Side-chain changes in a minibinder for a GCR1-like domain protein

The starting design is an 89-residue helical minibinder that lies with its second and third helices against the target, a transcription activator GCR1-like domain-containing protein from Boletales. All structures and outcomes here are computed, not measured.

Target sequence: MVTMSINSELPDTSTHCRDTSPSALLLFPLPVMDPSPPGADRCACHCNPNFWDWRVERLQKHGWELVCGELLPIYAFQPVTRITEIWDEHAAGLNGYLAVRDLDERWQARWRRNVNTLRTENCQRKKVAALVKTLTRKPNWSVNLALQFLRDKYETHPDFKKPRTFCDYLQKGGGSSMKDVLIVAQNYP

Starting design: SGSSEERRRARRRRARRYARDIREIRSDVERANLSPSNRRIAEQLLAMAEEDIPDLEKAIEKGKEDIAEQVEEEIRAAIKLLREILAAA

In silico complex, binder last:
Amino acid sequence: MVTMSINSELPDTSTHCRDTSPSALLLFPLPVMDPSPPGADRCACHCNPNFWDWRVERLQKHGWELVCGELLPIYAFQPVTRITEIWDEHAAGLNGYLAVRDLDERWQARWRRNVNTLRTENCQRKKVAALVKTLTRKPNWSVNLALQFLRDKYETHPDFKKPRTFCDYLQKGGGSSMKDVLIVAQNYP
Amino acid sequence: SGSSEERRRARRRRARRYARDIREIRSDVERANLSPSNRRIAEQLLAMAEEDIPDLEKAIEKGKEDIAEQVEEEIRAAIKLLREILAAA
Repeated sequence: MVTMSINSELPDTSTHCRDTSPSALLLFPLPVMDPSPPGADRCACHCNPNFWDWRVERLQKHGWELVCGELLPIYAFQPVTRITEIWDEHAAGLNGYLAVRDLDERWQARWRRNVNTLRTENCQRKKVAALVKTLTRKPNWSVNLALQFLRDKYETHPDFKKPRTFCDYLQKGGGSSMKDVLIVAQNYP
Repeated sequence: SGSSEERRRARRRRARRYARDIREIRSDVERANLSPSNRRIAEQLLAMAEEDIPDLEKAIEKGKEDIAEQVEEEIRAAIKLLREILAAA
């Protein structure tokens, strides 16, 4: 809904410069040195901290970040307590976030940027998504049947109370754990 | 001042065009047979773009040219992505 703004939510910025210091967007860990010279040419408005705070806050409110002219979604992996919630996150999205499947389809690796925690968590959780996809290749197996299988055989198992433990299990043994799961699935009614 | 006013008028004209484009895109999204994922992406982008319009109008009114330019860039990027989503439907 477009709101006619008399009481605009624009931050209290008096900035004049448009051109942002490229280092401000990419190098937040740098020491806080004021690169703006006092006085003159006023490229200082490119460095106005209120302007950059306002821009970042507004983009984060909507869950998007503009990176080199491309809108990328801001993403955070959600806390999960069950293995099948990892599939839900992949296929439908949790807690208002986009589905990881959609992120992969539209932005490939770019949605992870250079954030190591996103890359690591994605690597682990995608093993569950891959398992579900592999299970659905079995004759007459739907996604629902694959999820019921995981609930019956693994979510109830005391060794897999934490979904991370299941992700770790799927990674181990050079694929032997994945084969073991598929063997259990062969006998599942 | 005259040059500044010409830029302000031009930006207002663009803002009206963006607003029209966003309304048309909203209607197109409502009619399109989008996948649930594409619909969710489109709705989030529309929400941002629709809020960006009053932000742009406020920045124009206050003469904050750098804010207005940045908001325009965001609107154009959102419109571009929305059109890509619609074209793939």

On the binder's second helix, I41, Q44, L45 and M48 gather around the target's W64. The binder's S37 and N38 hydrogen-bond to target D102 and R106, while its E51, D52, D55 and E74 form salt bridges among target R55, R58 and K61. The third helix also rests against target F51, W54, L66 and L71. Each candidate changes the binder and is compared with the baseline, the best design so far.

Would changing I to E at position 53 loosen the binder's grip?

Result: No, the predicted grip stays about the same, and the baseline stands. Neither side chain at this second-helix position makes steady contact with the target.

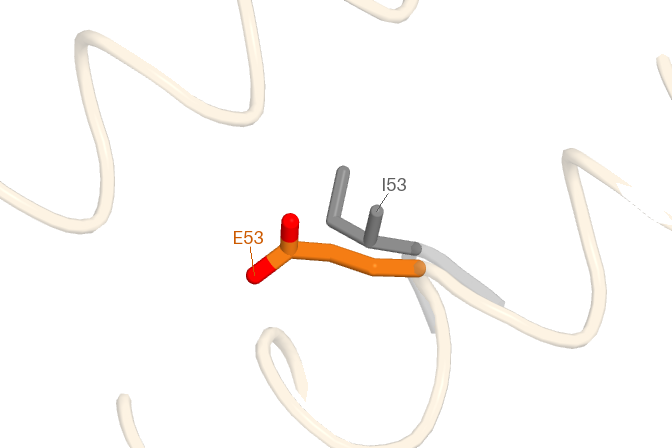
I to E at position 53, with no target residue close enough to draw; close-ups show old side chains gray, new ones orange and target residues blue. Dashes in these pictures mark polar contacts in a single prediction; the discussion ignores those that don't recur across predictions.

Is binding tighter or looser after Q to S at position 44?

Result: Far tighter, by prediction, and this becomes the baseline. Glutamine simply lies against target W64. In a shifted pose, serine hydrogen-bonds to W64 and the backbone of target H62, and touches target L27. Its short reach probably lets the helix settle where the hydroxyl finds partners.

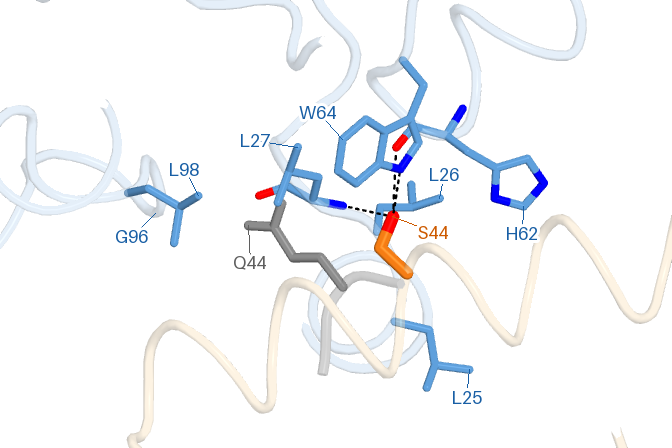
Q to S at position 44, with target L27, H62 and W64.

Should S to R at position 37, I to F at 41, L to Y at 45 and D to E at 55 be adopted together?

Result: No; predicted binding is far weaker. The original residues engage target D102, the patch around W64, and R55 and R58. Every replacement is larger, so crowding is plausible, but the candidate has no reliable pose and no single change can be blamed.

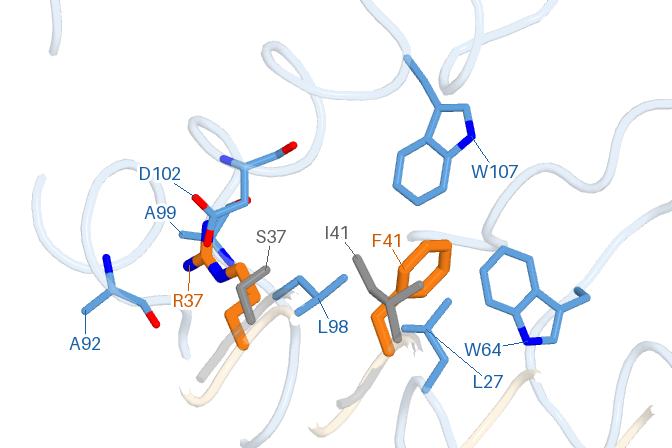
S to R at position 37 and I to F at 41, laid onto the baseline's pose, with target W64, L98 and D102.

What would you expect I to F at position 41 to do alone?

Result: It probably weakens binding greatly. Isoleucine nestles among target L27, W64, L98 and W107. Phenylalanine loses L27, the pose moves, and binder M48 leaves target L59. The rigid ring seems a poor fit for this hydrophobic pocket.

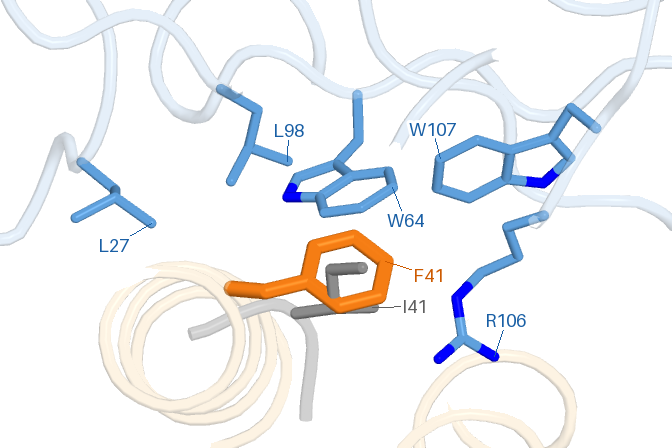
I to F at position 41, with target L27, W64, L98 and W107.

How does L to Q at position 45 compare with the baseline?

Result: It probably underperforms. Both residues lie against target W64, but a polar amide likely suits the indole ring less than leucine does. New polar contacts elsewhere do not compensate.

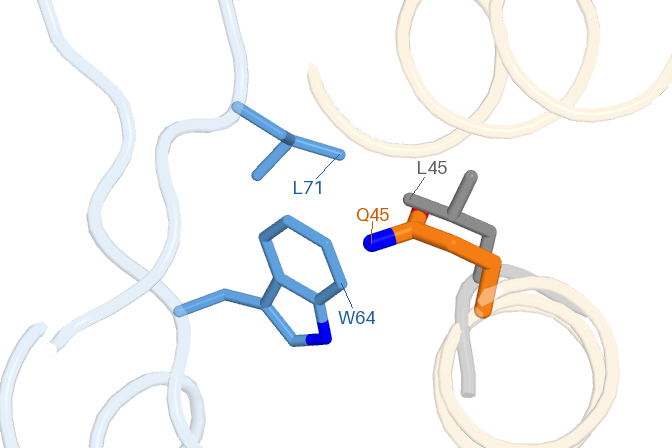
L to Q at position 45, with target W64 and L71.

Would the grip loosen with E to R at position 43, S to E at 44, K to F at 64 and A to N at 78?

Result: Yes, the predicted grip is far looser. Binder positions 43 and 64 have no steady target contact before or after, and N78 rests on target L71, which alanine only grazes. E44 lacks the serine's hydrogen bonds, and the shifted binder also loses those from N38 to target R106 and E51 to target H62. Position 44 is a likely culprit, though this candidate does not isolate it.

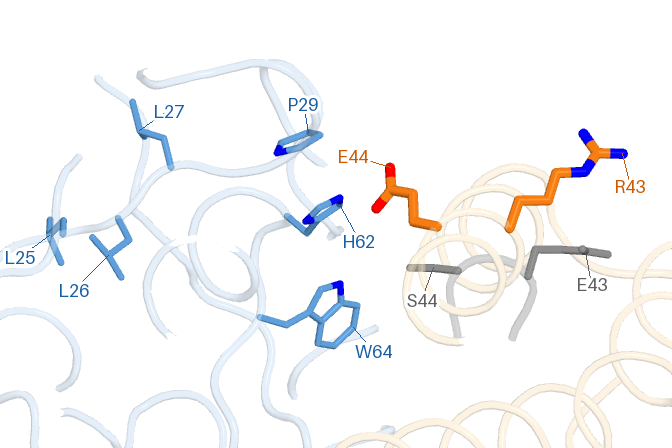
E to R at position 43 and S to E at 44, with target P29, H62 and W64.

Is binding tighter or looser after S to A at position 44?

Result: Far looser, as modelled. Alanine still touches target W64 but loses L27 and the hydrogen bonds to W64 and H62, and the pose shifts. Smallness alone appears insufficient: the hydroxyl matters.

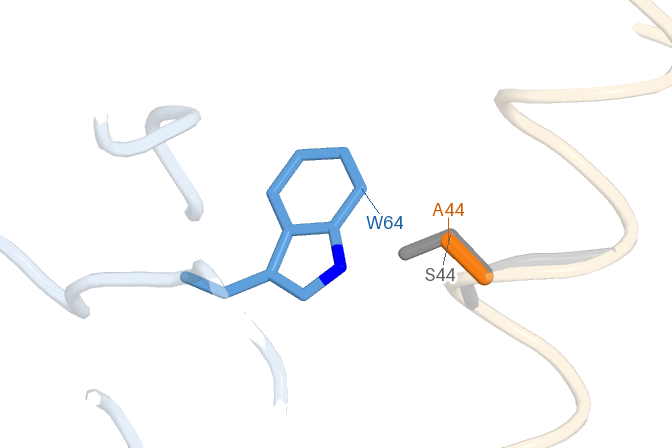
S to A at position 44, with target W64.

Should D to N at position 66 be adopted?

Result: It is optional, since predicted binding is essentially unaffected, and the baseline keeps aspartate. This third-helix position has no lasting target contact, charged or neutral.

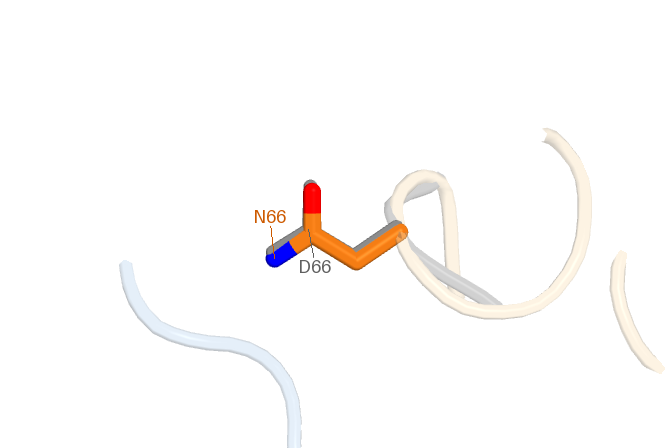
D to N at position 66, with no target residue close enough to draw.

What would you expect from I to M at position 41?

Result: Probably weaker binding. Methionine keeps target W64, L98 and W107 but misses L27. Binder S37 and R40 gain hydrogen bonds to the target backbone, while N38 loses its bond to target R106. The flexible chain may fill the pocket less snugly than branched isoleucine.

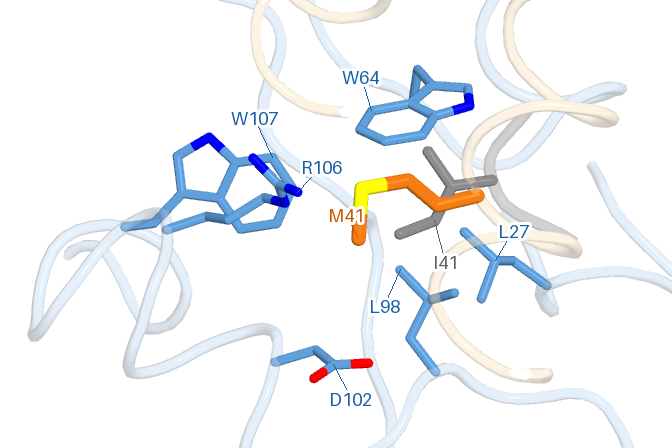
I to M at position 41, with target L27, W64, L98 and W107.

How does V to M at position 71 compare with the baseline?

Result: It probably matches the baseline, which is retained. Methionine lies along target R55, which valine only brushes, but the added contact brings no clear predicted benefit.

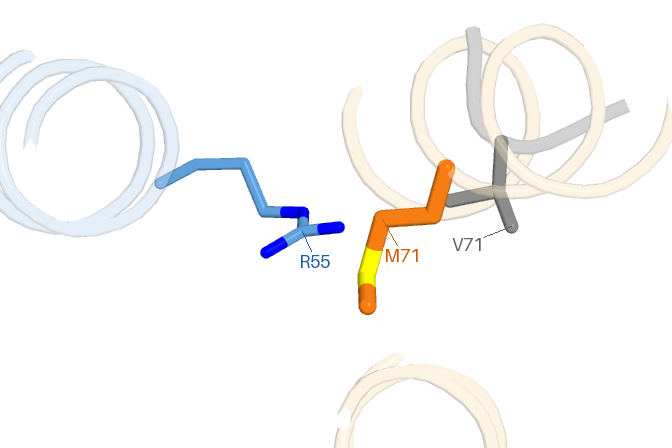
V to M at position 71, with target R55.

Would I to E at position 41 loosen the grip?

Result: Yes, the predicted loss is large. Glutamate forms a salt bridge with target R106 but gives up L27 and W107 as the pose shifts. Placing a charge beside target W64 and L98 probably costs more than the bridge returns.

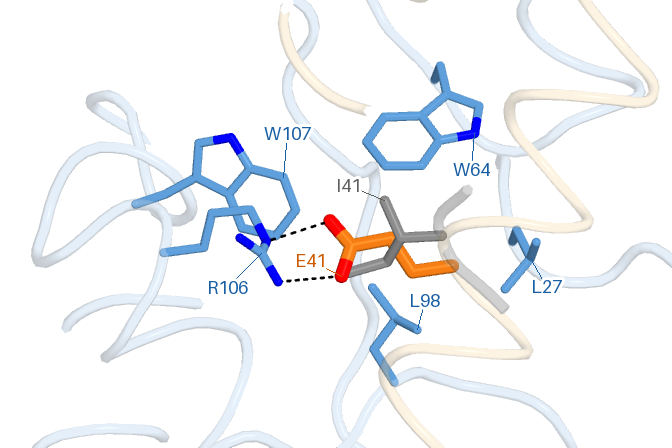
I to E at position 41, with target W64, L98, R106 and W107.

Is binding tighter or looser after E to A at position 74?

Result: Tighter, by prediction, and this becomes the baseline. Glutamate bridges to target R55 and touches L59; alanine gives up the bridge and sits against target W54 and L59. Binder D55 and V71 also engage W54, although a few contacts elsewhere lapse. A small nonpolar side chain may let the third helix sit closer to that tryptophan.

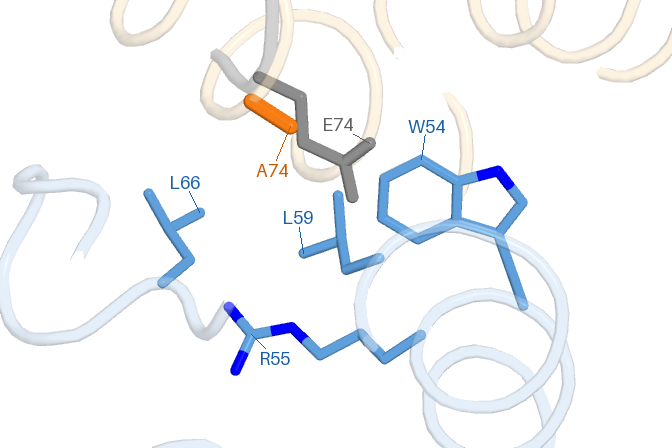
E to A at position 74, with target W54, R55 and L59.

Should D to E at position 52 be adopted?

Result: No; it is predicted to undermine binding. Aspartate only skims target W54, R58 and L59, and glutamate only the latter two. The pose moves and binder D55 loses its hydrogen bond to W54, so the extra length may disturb the neighbouring fit.

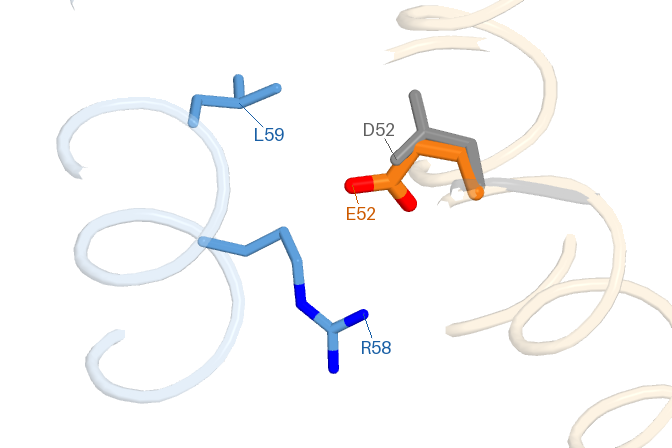
D to E at position 52, with target R58 and L59.

What would you expect from Q to E at position 70?

Result: Probably little effect, so glutamine stays. Contact with target F51 is traded for a salt bridge with target R55, apparently an even exchange.

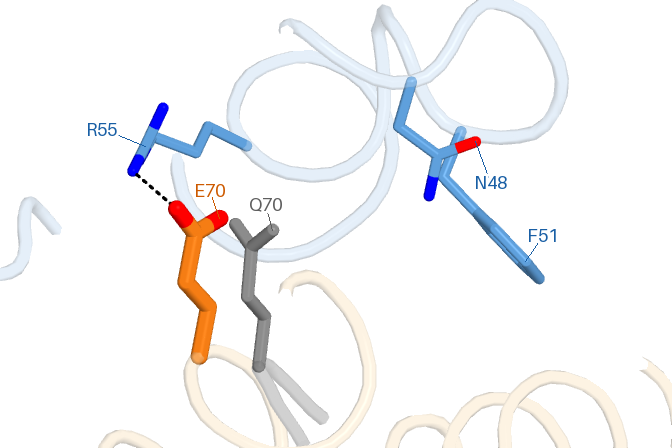
Q to E at position 70, with target F51 and R55.

How does combining N to L at position 38, I to M at 41, P to G at 54 and K to M at 58 compare with the baseline?

Result: It probably outperforms the baseline and replaces it. L38 rests on target D102 instead of hydrogen-bonding to R106, and M41 touches target W64, L98 and W107, as isoleucine does. Binder positions 54 and 58 make no steady contact either way, though removing proline may relax the helix. In the shifted pose, binder S37 and R40 hydrogen-bond to the backbone of target A99 and A92. No single change earns the credit, and M41 alone fares worse on an earlier baseline, so context seems to matter.

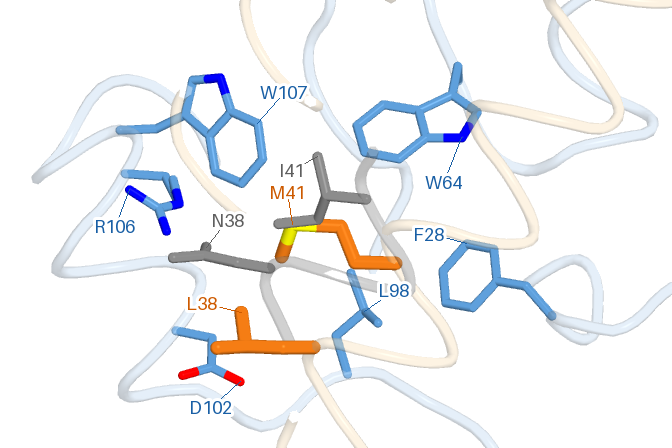
N to L at position 38 and I to M at 41, with target W64, L98, D102 and W107.

This candidate is the best overall, with a confidently modelled interface and far better predicted binding than the start. It carries L38, M41, S44, G54, M58 and A74.

Final design: SGSSEERRRARRRRARRYARDIREIRSDVERANLSPSLRRMAESLLAMAEEDIGDLEMAIEKGKEDIAEQVEEAIRAAIKLLREILAAA

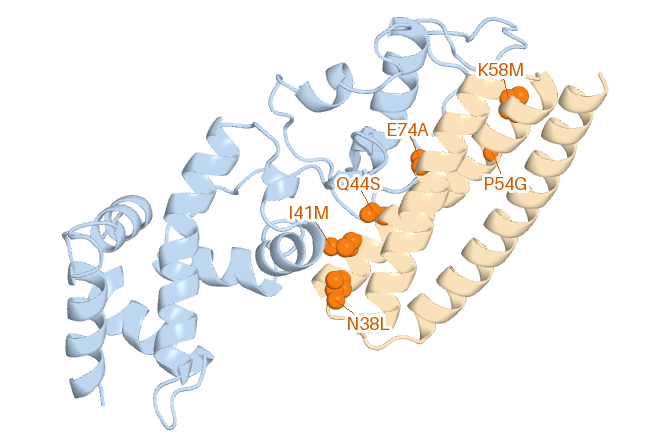
The final complex, with the target pale blue, the binder pale orange and side chains that differ from the start as orange spheres.

The predictions favor a binder built around target W64. Binder position 44 wants a small hydroxyl side chain to hydrogen-bond there, and 45 prefers leucine to glutamine, with M48 packing alongside. Position 41 wants a nonpolar, nonaromatic residue: isoleucine, or methionine together with the accompanying changes. On either side, binder S37 and R40 hold the backbone of the target's loop from A92 to A99, while E51, D52 and D55 pair with the target's basic R55, R58 and K61. Position 74 does better with alanine than glutamate.

The predictions disfavor a ring or negative charge at 41, loss of the hydroxyl at 44 and a longer acid at 52. They also suggest that an added salt bridge is no guarantee of tighter binding to this target.